A phenylalanine on a helix near the start of the chain stands out at this site on a nuclear transport factor 2 family protein. Beside it runs a strand whose backbone offers hydrogen bonds to a partner. All structures and binding effects described here come from calculation rather than experiment.

The target sequence is MSDFAGVQDVLRKYFDALYTCDVDLLAEVFHPRAIYATADETPPLYRDMPTYFEVVRGRTPPAASADPRRDIIDEIAFAGDNAAAARVRCTLGARDFVDLLTLVREDGRWRIIAKVFQIIEKG

The starting design, a 90-residue minibinder, is NKVIFKDGKLIADVDIKDGSDDDKKKVDDMIKFVEKATKGGIDLDVNIILEPSSKDGSPFIPDEKTVELLDKLIKTANKNKVSAVIKYKQ

Co-folded model of the target and the binder:
């Protein structure tokens, strides 16, 4: 799979995993060492992957109420063969998110190594 | 393909609408342009602009051949130290 297609596939799986709260799919697209960070909570929120996955497992999936999907990839930039960054957006319930995702390719496989994001409350 | 000069640098946009033969030619031409410009010592940035579906605004999903050509353009740019960024037009 080409690097562009590989990163797009990871991003699409990322969106699907959040829409359905599919933690197994989420674990496929995140590196085990990935960080989760936002300064839009008080105090700022930092999670490792086991903690983040348990939070997602406890959510009611947007899919259960057939919420409209608004999943947007804004930009993908590559740094050599093994690093990429993506700016993406999605809506989960009453909140919009702007994610700055950093990805690494390891053993031919792209995975998210950092999710740093903005939280936008929308009524 | 659109090329402008700004701040001592060439900026080249490759607009991809649907993965047609025209789009594939645009990508192939840009690959050649990157090689030629960098051989001539010219600073260049490349933007690959993916147009949304006109029907529902969903992200562009290129066919396998288009993906291969886009990947080749990205790798050619990286090899020649040219910035190549994929931008999804909303």
């Amino acid at each position: 799979m080409s690097d562009f297609a590989g990163v797009q596939d990871v991003l699409r799986k990322y969106f699907d995993a959040l829409y359905t709260c599919d933690v197994d799919l989420l674990a496929e697209v995140f590196h085990p060492r990935a960080i989760y960070a936002t300064a839009d909570e008080t105090p700022p929120l930092y999670r490792d992957m086991p903690t983040y996955f348990e939070v997602v497992r406890g959510r009611t999936p947007p899919a259960a109420s057939a919420d409209p999907r608004r999943d947007i990839i804004d930009e993908i930039a590559f740094a050599g063969d093994n690093a990429a960054a993506a700016r993406v957006r999605c809506t989960l319930g009453a909140r919009d998110f702007v994610d700055l995702l950093t990805l690494v390719r390891e053993d031919g496989r792209w995975r998210i190594i950092a999710k740093v994001f903005q939280i936008i409350e929308k009524g | 393909n659109k090329v402008i000069f700004k701040d001592g640098k060439l900026i080249a946009d490759v607009d991809i609408k649907d993965g047609s033969d025209d789009d594939k030619k645009k990508v192939d031409d840009m690959i050649k342009f990157v090689e030629k410009a960098t051989k001539g010592g010219i600073d260049l940035d490349v933007n690959i602009i993916l147009e949304p579906s006109s029907k529902d605004g969903s992200p562009f999903i290129p066919d396998e051949k288009t993906v291969e050509l886009l990947d080749k353009l990205i790798k050619t740019a990286n090899k020649n130290k040219v910035s190549a960024v994929i931008k999804y037009k909303q």

That phenylalanine is the target's F4, and the binder's L50, L70 and I86 pack against it. The binder's fourth strand pairs with the target's strand, I86 with target I76 and Y88 with target D74. From the binder's second helix, D71 reaches target S2 and D3, and I74 rests on target F78. Every swap is made in the binder and judged against the working design, the best so far.

The first round, D71H+I74L, is predicted to be harmful. No reliable bound arrangement emerges. Histidine removes a charge repulsion with target D3, but also the carboxylate that bonded to its backbone, while leucine reshapes the side chain facing target F78.

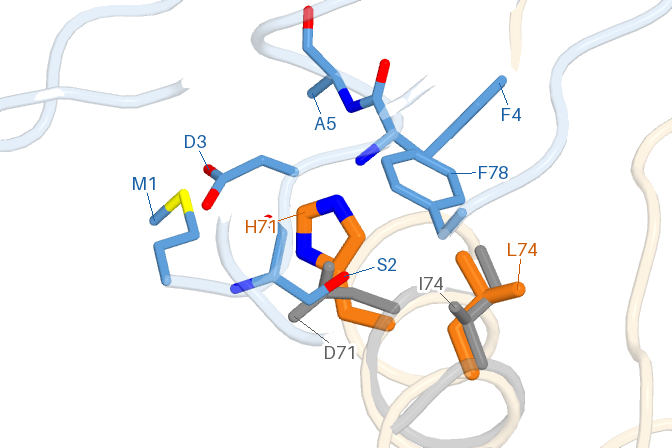
D71H+I74L near target S2, D3, F4 and F78, with old side chains gray, new ones orange and target residues blue. Throughout, dashed lines are the polar contacts of just the one model drawn; the discussion ignores those that don't recur across predictions.

I74A+Q90E is predicted to be very harmful, again leaving the binder's placement uncertain. Alanine offers little surface to target F78. Binder Q90 only grazed the target, and a glutamate there might be repelled by target D74.

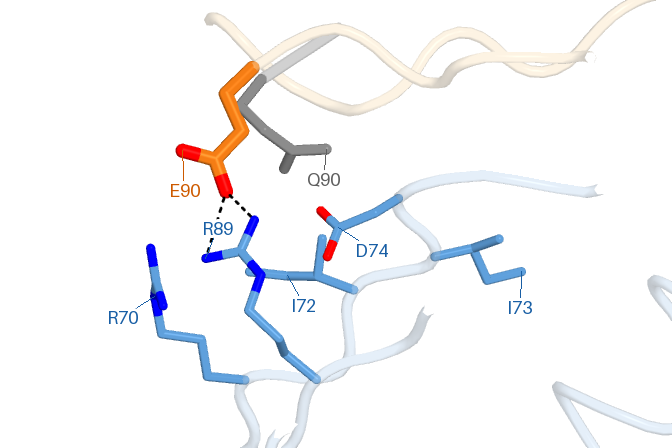
Q90E beside target I73, D74 and R89.

For K55P+I86V, the prediction is helpful, and this becomes the working design. Loop position 55 has no lasting target contact either way. Valine, well suited to strands, keeps the packing on target F4 and the backbone bond to target I76, though it gives up packing on target I76 and F78. Binder A84 now bonds to the backbone of target F78, so longer strand pairing may explain the gain.

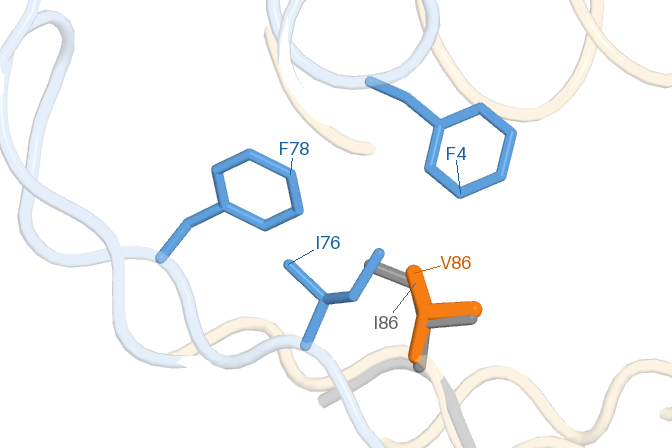
I86V with target F4, I76 and F78.

V67F+A84V is predicted to do harm. Helix position 67 packs on target F4 and A5 with either side chain, but V84 loses the backbone bond to target F78, perhaps fraying the strand pairing.

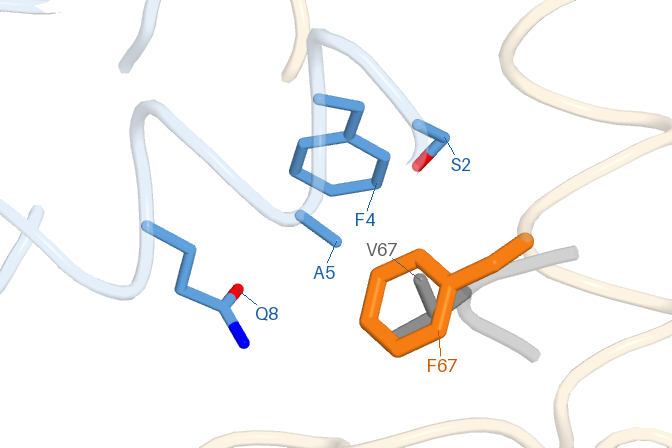
V67F near target F4, A5 and Q8.

The next round, D71T+I74K, is predicted to be severely harmful, and no convincing complex forms. Binder D71 had bonded to target S2 and the backbone of F4 and A5, as aspartate often does at the start of a helix. Threonine lacks that charge, and lysine puts a charge where isoleucine lay against target F4 and F78.

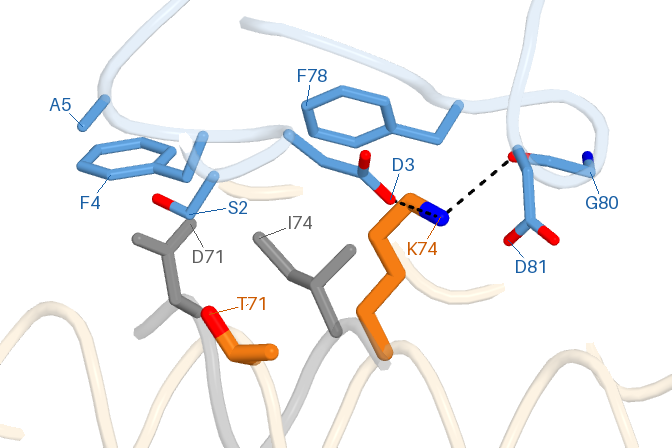
D71T+I74K near target S2, F4, A5 and F78.

I61E+L70F also comes out harmful in the prediction. The loop's new glutamate forms a salt bridge with target R12, and binder F70 still packs on target F4, so the contacts leave the decline unexplained.

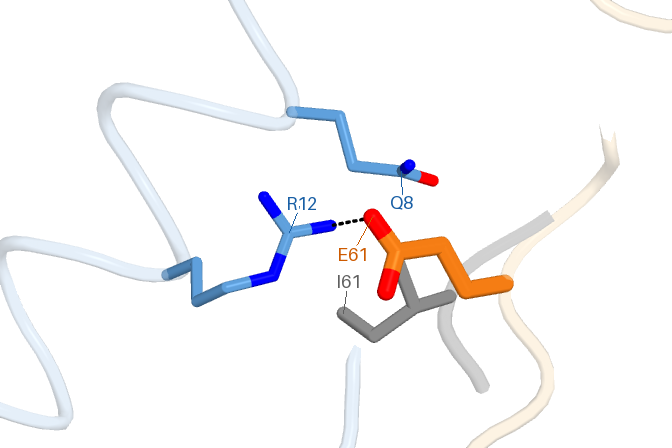
I61E beside target Q8 and R12.

S58N+I74V is predicted to be helpful, and both swaps are kept. The asparagine packs on target R69, which serine scarcely reached. Valine holds target F78 while easing off F4. The binder's P59 and I61 gain packing on target I73 and Q8 respectively, suggesting a better seated loop.

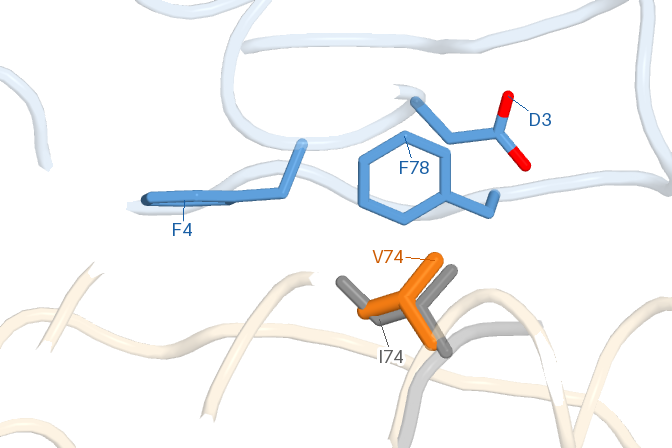
I74V with target D3, F4 and F78.

With N78M+V86A, the predicted effect is harmful. Methionine packs on target F78 and G80 but cannot replace the asparagine's hydrogen bonds to target D3 and the G80 backbone. Alanine keeps valine's contacts with less surface, and the binder's loop loses some packing.

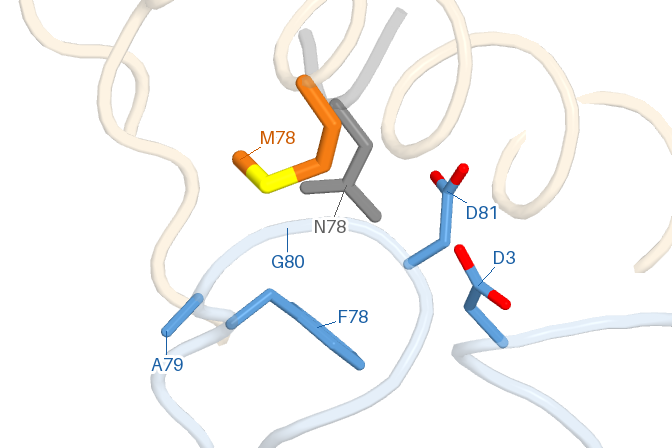
N78M among target D3, F78 and G80.

L70Q+Y88F is predicted to be strongly harmful, with no dependable docking. Glutamine brings a polar group against target F4. Phenylalanine removes the hydroxyl from a ring that packed on target F4, I73, D74 and I76. Either could be responsible.

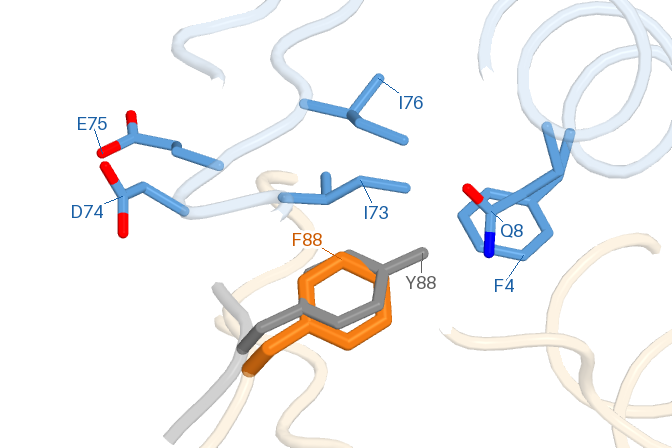
Y88F near target F4, Q8, I73, D74 and I76.

Great harm is also predicted for L70F+A84Y, which finds no settled position on the target. Large rings replace the leucine on target F4 and the alanine paired with target F78, possibly crowding both places.

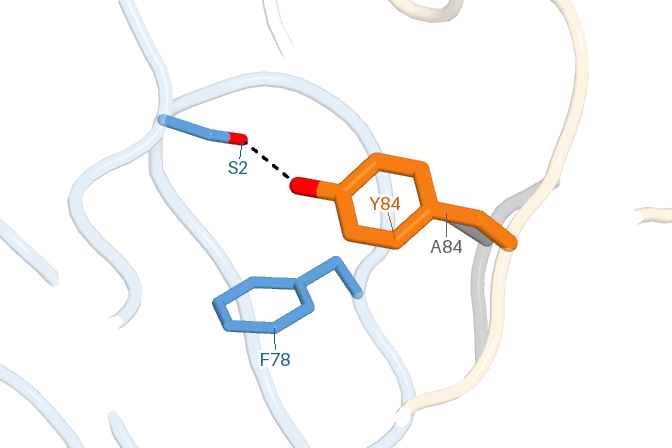
A84Y near target S2 and F78.

K75Q+Y88T is predicted to be very harmful. Helix position 75 only brushes the target before and after. Threonine preserves the backbone bond to target D74 but loses all the tyrosine's packing, and binder P59 loses its hold too. Strand pairing alone seems insufficient here.

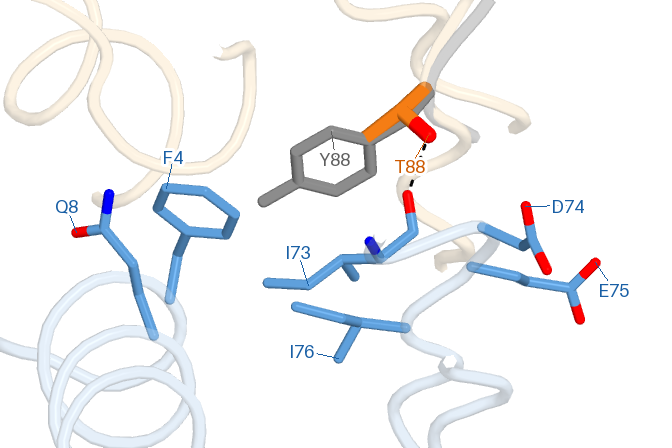
Y88T near target F4, I73, D74 and I76.

P62K+V85L is predicted to be harmless but no improvement, so it is set aside. Lysine makes no stable contact, and leucine packs on target E75 and A77 as valine did. Binder F60 gains packing on the target's helix while its loop neighbours lose some, perhaps an even trade.

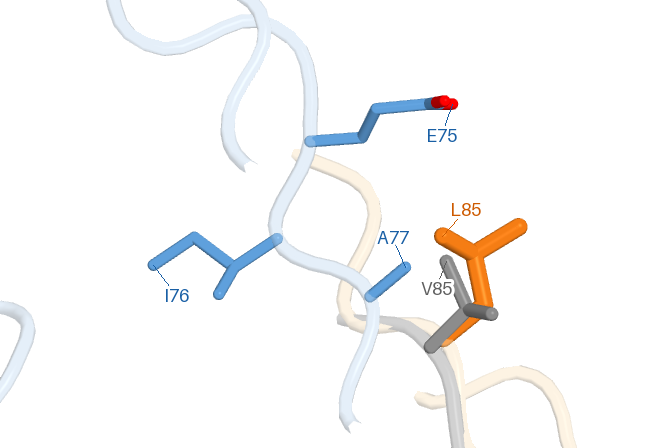
V85L beside target E75 and A77.

V86A+K87R is predicted to be highly harmful. Arginine turns packing on target E75 into a salt bridge, but exposed bridges often add little. Alanine presumably covers target F4 less fully, and binder P59 and I61 lose contacts, as in the earlier round with V86A.

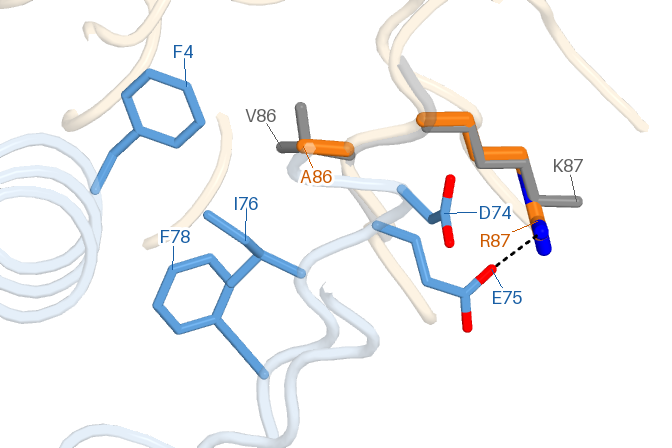
V86A+K87R with target F4, E75 and I76.

Prediction finds P62E+A84N helpful, and the working design takes on both. Where proline hardly met the target, glutamate forms a salt bridge with target R12. Asparagine keeps the backbone bond to target F78 and adds packing on it. Binder F60 also settles on target Q8 and L11, though some nearby packing is lost. The gain cannot be assigned to one swap.

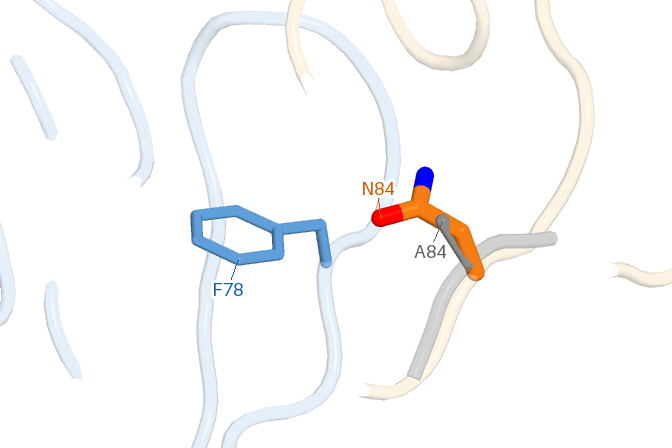
A84N beside target F78.

I11V+D23N is predicted to be neutral and is not kept. These conservative swaps, in the binder's second strand and first helix, make no persistent target contact.

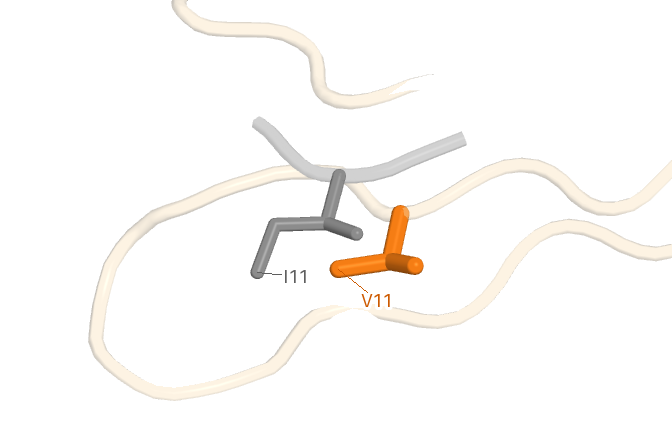
I11V, with no target residue close enough to draw.

For P59N+V74F, the prediction is very harmful. Asparagine bonds to the backbone of target I73 but retains only the I72 part of proline's packing on target D71, I72 and I73. Phenylalanine keeps target F78 and trades F4 for D3. Binder D71 and N78 lose hydrogen bonds, as though the larger ring displaces their helix.

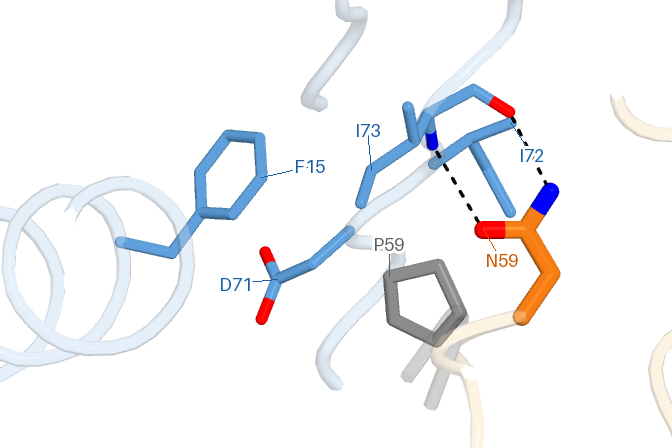
P59N near target D71, I72 and I73.

D71A+V86W is predicted to be badly harmful. Tryptophan adds packing on target I76 and F78, but alanine forfeits the bonds to the backbone of target D3, F4 and A5. That loss may outweigh the added surface, or the tryptophan may be too large.

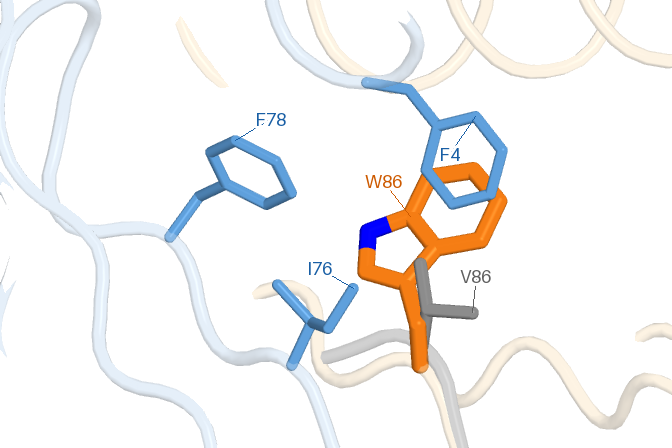
V86W with target F4, I76 and F78.

I11V+V67I is predicted to be harmless, with no gain, and the working design stands. Binder position 11 stays out of contact, and position 67 merely skims target A5 and Q8 with either side chain.

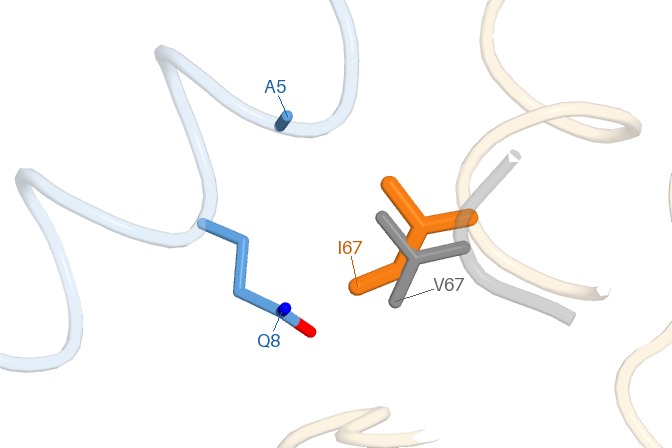
V67I near target A5 and Q8.

The best design overall carries K55P, S58N, P62E, I74V, A84N and I86V. It is predicted to be far better than the start, with a confidently modelled interface.

Its sequence is NKVIFKDGKLIADVDIKDGSDDDKKKVDDMIKFVEKATKGGIDLDVNIILEPSSPDGNPFIEDEKTVELLDKLVKTANKNKVSNVVKYKQ

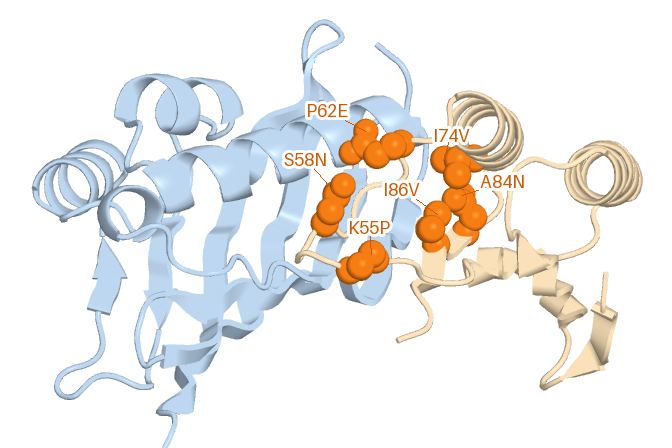
The final complex, with the target pale blue, the binder pale orange and side chains that differ from the start as orange spheres.

Because the swaps come in pairs, the lessons for single positions are inferences. The predictions favor medium-sized aliphatic side chains around target F4 and F78, with leucine at binder position 70 and valine at 74 and 86. They favor a binder strand paired with target D74, I76 and F78, with asparagine at 84 and tyrosine at 88 adding packing. The binder's helix is best served by aspartate at 71, bonding to the backbone at the start of the target's helix, and asparagine at 78, bonding to target D3 and G80. In the binder's loop, the favored arrangement has P59 on the target's strand, F60 on the target's helix and E62 opposite target R12.

The predictions argue against replacing binder D71 or Y88, cutting 74 or 86 down to alanine, adding aromatic bulk at 70, 74, 84 or 86, and putting polar side chains at 70 or 74. Nor does a new salt bridge guarantee a predicted gain, especially when packing is lost along with it.